# Changing a nanobody against a HicB family protein

The target is a bacterial protein of the HicB family, a predicted nuclease of the RNase H fold.

Target sequence: MNSYLHYKDYIGSVVFSEDDEVFHGKVIGIKDLLSFEGDSVSALIEDFHDAIDEYLEYCNENGKKPEKPFKGSFNVRIQPDLHRAAALAASASGKTLNAFVEDAIRLNIINTEQQ

Starting nanobody, numbered sequentially along the chain: EVQLVESGGGLVQPGGSLRLSCAASGFYFVDRAMYWVRQAPGKGLEWVATISGDDGSTYYVDSVKGRFTISRDNAKKSLYLQMNSLRAEDTAVYYCARIKGGYDYPRPDPDAFDYRGQGTLVTVSS

Here is the predicted structure of the unmutated complex.
Amino acid sequence: MNSYLHYKDYIGSVVFSEDDEVFHGKVIGIKDLLSFEGDSVSALIEDFHDAIDEYLEYCNENGKKPEKPFKGSFNVRIQPDLHRAAALAASASGKTLNAFVEDAIRLNIINTEQQ
Amino acid sequence: EVQLVESGGGLVQPGGSLRLSCAASGFYFVDRAMYWVRQAPGKGLEWVATISGDDGSTYYVDSVKGRFTISRDNAKKSLYLQMNSLRAEDTAVYYCARIKGGYDYPRPDPDAFDYRGQGTLVTVSS
Repeated sequence: MNSYLHYKDYIGSVVFSEDDEVFHGKVIGIKDLLSFEGDSVSALIEDFHDAIDEYLEYCNENGKKPEKPFKGSFNVRIQPDLHRAAALAASASGKTLNAFVEDAIRLNIINTEQQ
Repeated sequence: EVQLVESGGGLVQPGGSLRLSCAASGFYFVDRAMYWVRQAPGKGLEWVATISGDDGSTYYVDSVKGRFTISRDNAKKSLYLQMNSLRAEDTAVYYCARIKGGYDYPRPDPDAFDYRGQGTLVTVSS
């Protein structure tokens, strides 16, 4: 069972609001807030599709490049000593810092999923 | 059903202040960017102010910067416009509005609004 909607490479969350008597959600993995809602499954899905289509049209009409989720690039801030240690370890292993960090993330994800 | 109900308008002298309120219902208010728009006699809709649903960022048309403040209370599903140092050219029917789609447009086209209330009249006159 999944709780996500998918459309044109975008992923949308789904939450029920008892107070407002609607299902609602937002597109995840991008900085822009792109929300949608409906009082039924069909209405929610339709609004999700409409929200994305209208966002893409707005970007096109206004010269804005639409955000794409999960492009594989993001910024982190870590302690300077850790940064230095990672760079030295990567070099000693014949890897770029990026490759070293990617391997570390992969291993951490694997370890989390095995717990 | 989406409903927006404005209140707080009235007659004021130049230099005066008013606070407009908007009660919202029938949609998930918290994530939705909200807007104040106005229509002066004989004119089209003019965007006045925006408050983002995301981080609460605010945006204003140049003619009201420094004088008007948009705010929201998500718990009360309410939108506000504090209008200070009012001028005759601020005379208009003020509408609380939202747009089609869920993107937080800082400066929306006037034609984008799919819902607005019946409005509240602000008259600035000596």

All structures and shifts in binding described here are computed, and none has been checked by experiment.

## Trial 1: Y28T, G101I, Y103V and Y105E

On this prediction, Y28T, G101I, Y103V and Y105E together would weaken binding. In the starting binder, Y28 in CDR1 rests against target S17 and H24, with a backbone hydrogen bond to E37. In CDR3, G101 grazes target E54, Y103 lies against target D32, Y55 and Y58, and Y105 also meets Y58.

The variant cannot be placed reliably on the target. Losing so much aromatic surface may be the cause, but no single change can be blamed. The starting design remains the running best.

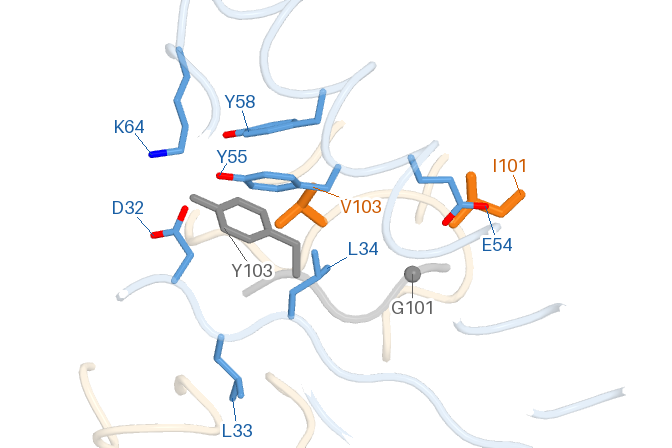
Y103V and G101I, laid onto the earlier pose near target D32, E54, Y55 and Y58, with old side chains gray, new ones orange and target residues blue. Here and below, any dashes link polar atoms that lie close in one sampled model; only those that persist from model to model count as bonds in the text.

## Trial 2: D31Y

The binder bearing D31Y is predicted to engage the target about as tightly as the running best does. The change removes a salt bridge between CDR1 and target K26. A ring might compensate through packing, but the pose is too uncertain to tell. The change is not kept.

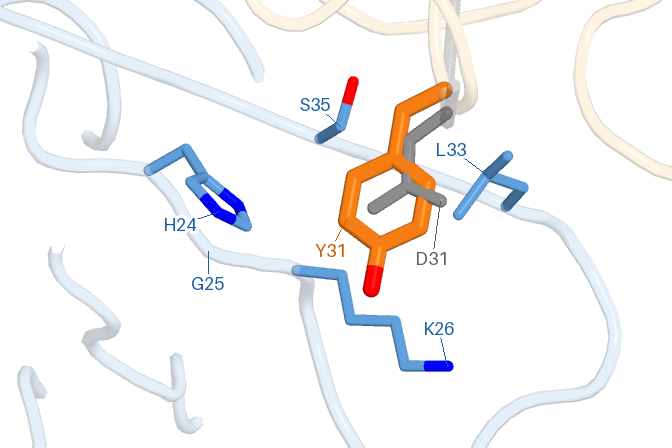
D31Y beside target H24, K26, L33 and S35.

## Trial 3: Y28E, G101Y, Y103K and D104F

Swapping in Y28E, G101Y, Y103K and D104F is expected to leave a weaker binder. The contacting tyrosines at binder positions 28 and 103 become charged, while large rings replace G101 and D104, which only brush target E54 and L33, respectively. No dependable pose emerges, so lost packing and crowding are both possible. The set is dropped.

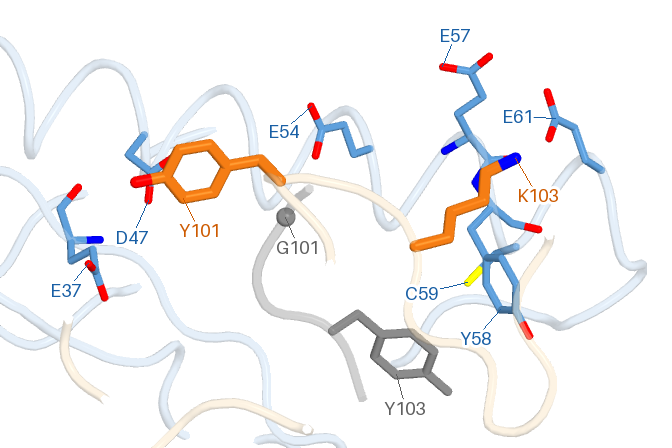
Y103K and G101Y, overlaid on the earlier pose, with target E37, D47, E54 and Y58.

## Trial 4: Y28H, G102D, Y103F and Y105V

With Y28H, G102D, Y103F and Y105V, predicted affinity falls. Binder G102 normally makes a backbone-to-backbone hydrogen bond with S35 in a target strand. Glycine suits such a close approach, and aspartate could disturb it. However, three contacting tyrosines change too, and the binding geometry is unresolved. The running best stands.

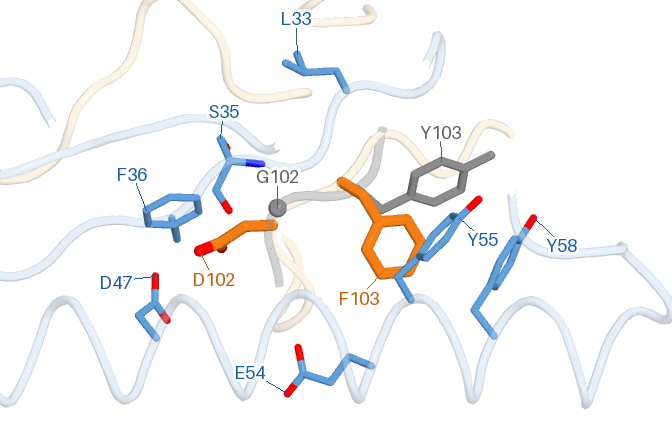
Y103F and G102D near target S35, E54, Y55 and Y58.

## Trial 5: Y103K

By this calculation, Y103K would make binding little different. Lysine gives up the ring that lies against target D32, Y55 and Y58, and no reliable pose shows what might replace those contacts. The binder keeps Y103.

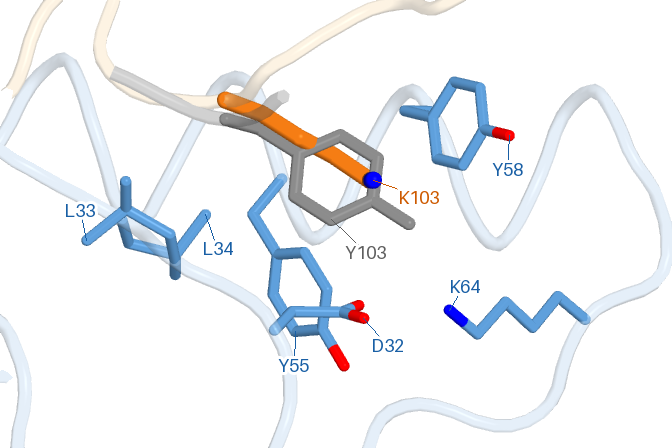
Y103K among target D32, Y55, Y58 and K64.

## Trial 6: Y105F

The binder carrying Y105F is modelled as holding the target about as tightly as the running best. Phenylalanine retains the ring that meets target Y58 but lacks the hydroxyl. This suggests that the hydroxyl adds little, although the variant's placement is uncertain. The change is set aside.

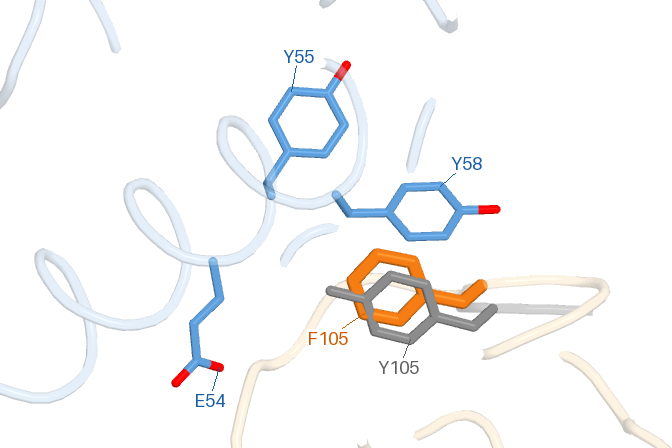
Y105F next to target E54, Y55 and Y58.

## Trial 7: Y103R

Swapping in Y103R is predicted to give a roughly equal binder. Arginine preserves packing against target Y55 and Y58, reaches L34 and forms a salt bridge with D32. It also brings positive charge close to target K64, which may cancel the benefit. The starting design is still the running best.

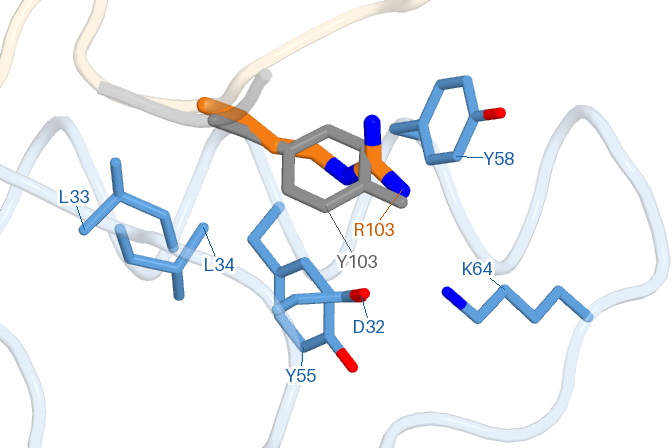
Y103R with target D32, L34, Y55, Y58 and K64.

## Trial 8: Y105V

With Y105V, the computed affinity rises. Valine contacts target Y58 as tyrosine did, and the differences appear elsewhere. Binder G102 gains a backbone hydrogen bond to target E54, and binder Y103 reaches target L34, while binder R32 loses its salt bridge to target E37.

The compact side chain may let CDR3 settle more favorably. Y105V is carried forward. Its presence in trial 4 shows how accompanying changes can hide a useful one.

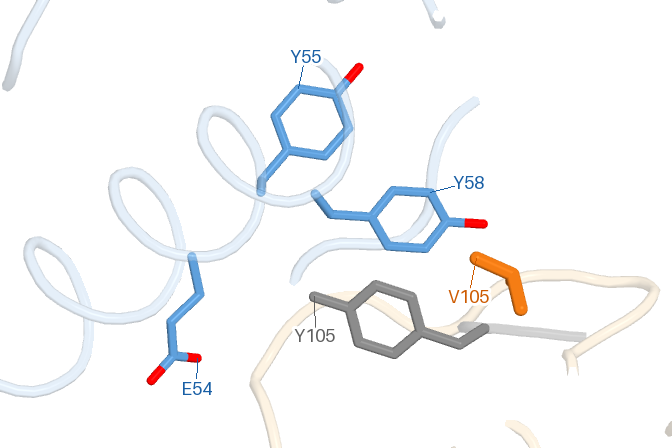
Y105V beside target E54, Y55 and Y58.

## Trial 9: Y28F, F29L, D104S and V105L

On this prediction, Y28F, F29L, D104S and V105L would make binding weaker. Binder F28 keeps the tyrosine's contacts except one with target D20, present in the running best. Position 29 has no stable contact before or after. Binder S104 preserves packing and a backbone hydrogen bond with target L33, and L105 still meets target Y58.

The salt bridge from binder R32 to target E37 even returns, so the contacts do not readily explain the decline. None of these changes is kept.

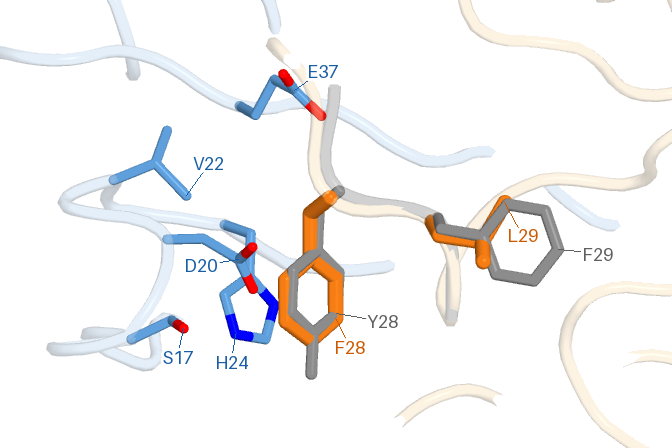
Y28F and F29L with target S17, D20, H24 and E37.

## Trial 10: G26K

The binder bearing G26K is expected to engage the target less tightly than the running best does. Glycine at this CDR1 position has no lasting contact, whereas lysine forms a salt bridge with target E21. Meanwhile, binder Y28 loses its packing against target S17, binder D31 its packing against target K26, and binder D104 its backbone hydrogen bond to target L33. These losses may outweigh the new charge pair, and the running best is unchanged.

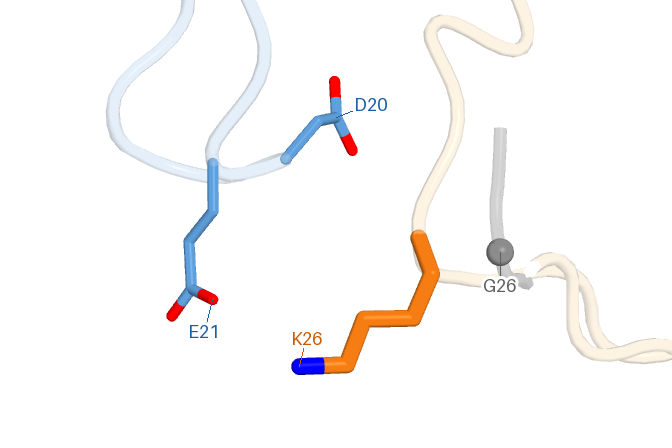
G26K near target D20 and E21.

## Trial 11: Y28R, S52T, D54G and Y103W

Introducing Y28R, S52T, D54G and Y103W is predicted to leave a far weaker binder. In CDR2, S52 only skims target L33, but D54 has a salt bridge with target K26 that glycine cannot make. Binder Y28 loses its ring beside target H24, and a larger ring must fit at position 103, among target D32, L34, Y55 and Y58. There is no trustworthy pose, and the effects cannot be separated. The set is discarded.

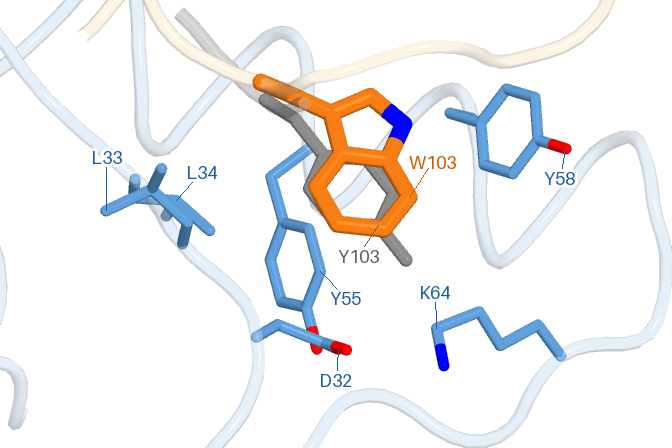
Y103W among target D32, L34, Y55 and Y58.

## Trial 12: G26K, Y28V, D31Y and G101L

With G26K, Y28V, D31Y and G101L, the modelled affinity rises. Binder K26 lies against target E21 and forms a salt bridge with it. V28 gives up target S17 and D20 but keeps the H24 contact and the backbone hydrogen bond to E37. Where binder D31 hydrogen-bonded to target H24 and touched target K26, Y31 spreads across H24, K26, L33 and S35. Binder L101 rests on A51 and E54 of the target helix, which glycine scarcely reached.

Elsewhere, binder K100 gains salt bridges to target D47 and D50, while binder D54 comes near the like charge of target D32. Binder G102 and D104 lose their backbone hydrogen bonds to target E54 and L33, and Y103 loses contact with target L34.

All four changes are carried forward. Neither G26K nor D31Y helps alone in earlier designs, so the gain may come from the other changes or from the combination.

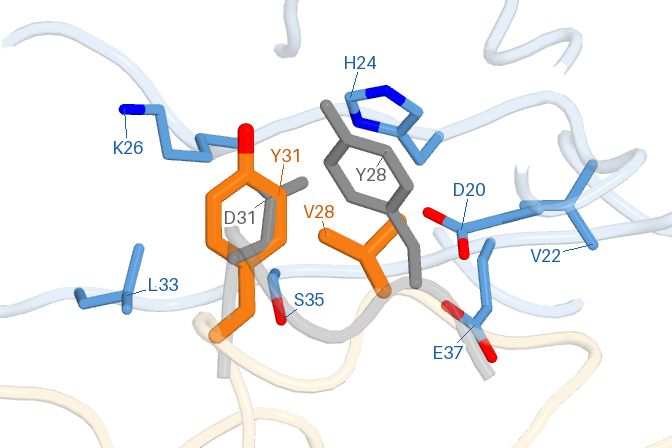
D31Y and Y28V with target H24, K26, L33, S35 and E37.

## Trial 13: G53A

According to the prediction, G53A would strengthen binding. Glycine at this CDR2 position has no persistent contact, and alanine only just reaches target L33. Binder K100 also loses its salt bridge to target D47, so the contacts explain little. Alanine restricts backbone freedom and may steady the loop. G53A joins the running best.

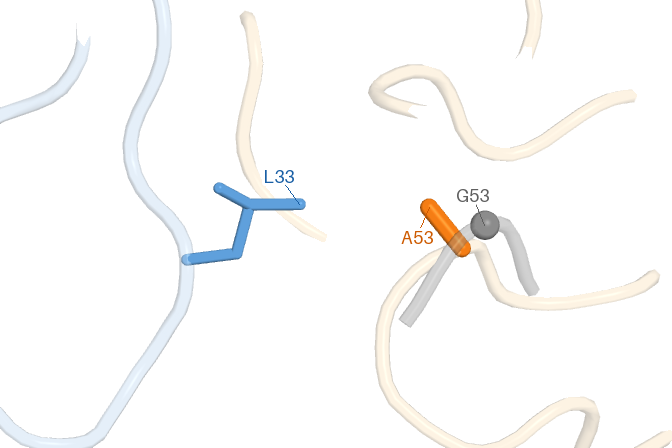
G53A beside target L33.

## Trial 14: L101G

The binder bearing L101G is predicted to hold the target far less tightly than the running best does. Packing against target A51 and E54 shrinks to a glancing contact with E54. Binder Y31 also loses its packing against target L33, and binder K100 against target D50, although the like-charge approach of binder D54 to target D32 disappears.

This reversal isolates the leucine's contribution. Its side chain probably both covers the helix surface and helps position neighboring contacts. Bulk here is no guarantee, since isoleucine and tyrosine do not rescue the sets in trials 1 and 3. L101 stays.

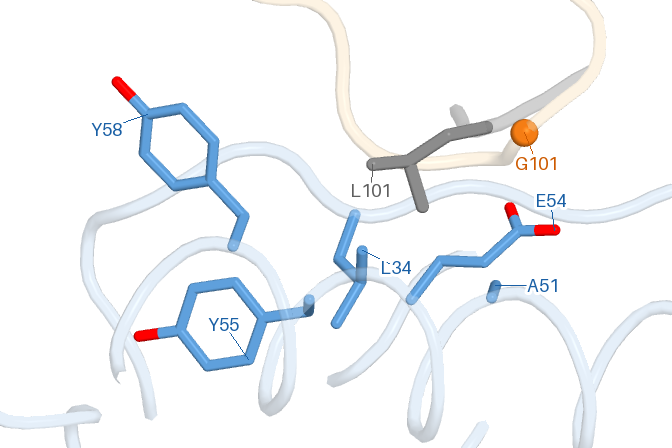
L101G with target L34, A51, E54 and Y55.

## Trial 15: Y31N, K100R, L101G and D104S

Swapping in Y31N, K100R, L101G and D104S is expected to leave a much weaker binder. Binder N31 touches target S35 and makes a backbone hydrogen bond to it, but lacks the tyrosine's reach to target H24, K26 and L33. R100 lies against target E54 without the lysine's salt bridges to D50 and E54. G101 trades side-chain packing for a backbone hydrogen bond to target E54. Position 104 shifts its faint contact from target Y58 to L33, and binder V28 gains contact with target D20.

L101G alone causes a large predicted loss, so the cost of the other changes is unknown. The running best is retained.

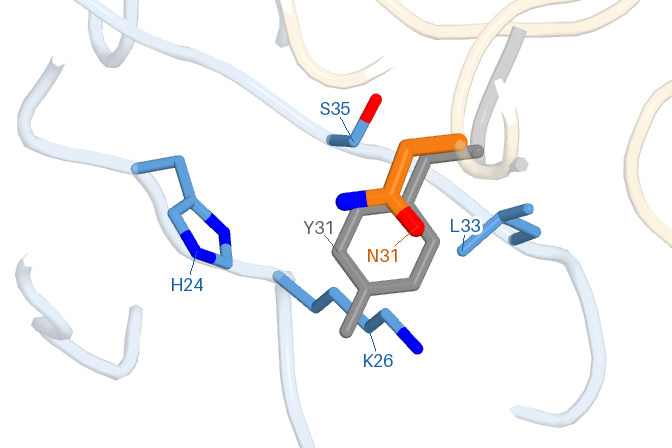
Y31N near target H24, K26, L33 and S35.

## The final design

The best design overall comes from trial 13 and carries G26K, Y28V, D31Y, G53A, G101L and Y105V. It is predicted to bind far better than the start, with moderate confidence in the modelled interface.

Final sequence: EVQLVESGGGLVQPGGSLRLSCAASKFVFVYRAMYWVRQAPGKGLEWVATISADDGSTYYVDSVKGRFTISRDNAKKSLYLQMNSLRAEDTAVYYCARIKLGYDVPRPDPDAFDYRGQGTLVTVSS

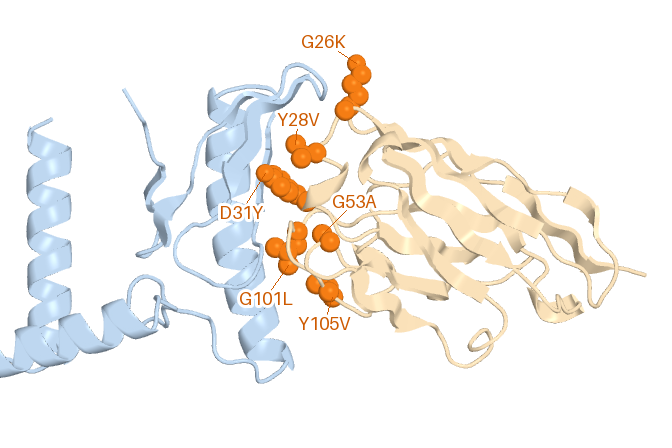
The whole final complex, with the target pale blue, the binder pale orange and side chains that differ from the start as orange spheres.

## What this target wants from a binder

The predictions favor a CDR3 that fits nonpolar side chains against the target helix. The clearest evidence supports leucine at binder position 101, against target A51 and E54, and compact valine at 105, against target Y58. Between them, binder G102 hydrogen-bonds to the backbone of target S35, and Y103 contacts target D32, L34, Y55 and Y58. Lysine and arginine are tolerated at 103 in the starting design but bring no gain. In CDR2, alanine is favored over glycine at 53.

Along the target strands, the favored binder places V28 against H24 and a broad Y31 ring across H24, K26, L33 and S35, although neither change is shown to help alone. Positive side chains complement the acidic surface: binder K26 pairs with target E21, K77 with target D20, R98 with target E37, and K100 with target D50 and E54.

The predictions argue against removing the leucine at 101 and against adding a salt bridge at the expense of existing contacts. They also caution against replacing binder Y28 and Y103 together within a larger set of changes, since every such variant is predicted to bind more weakly.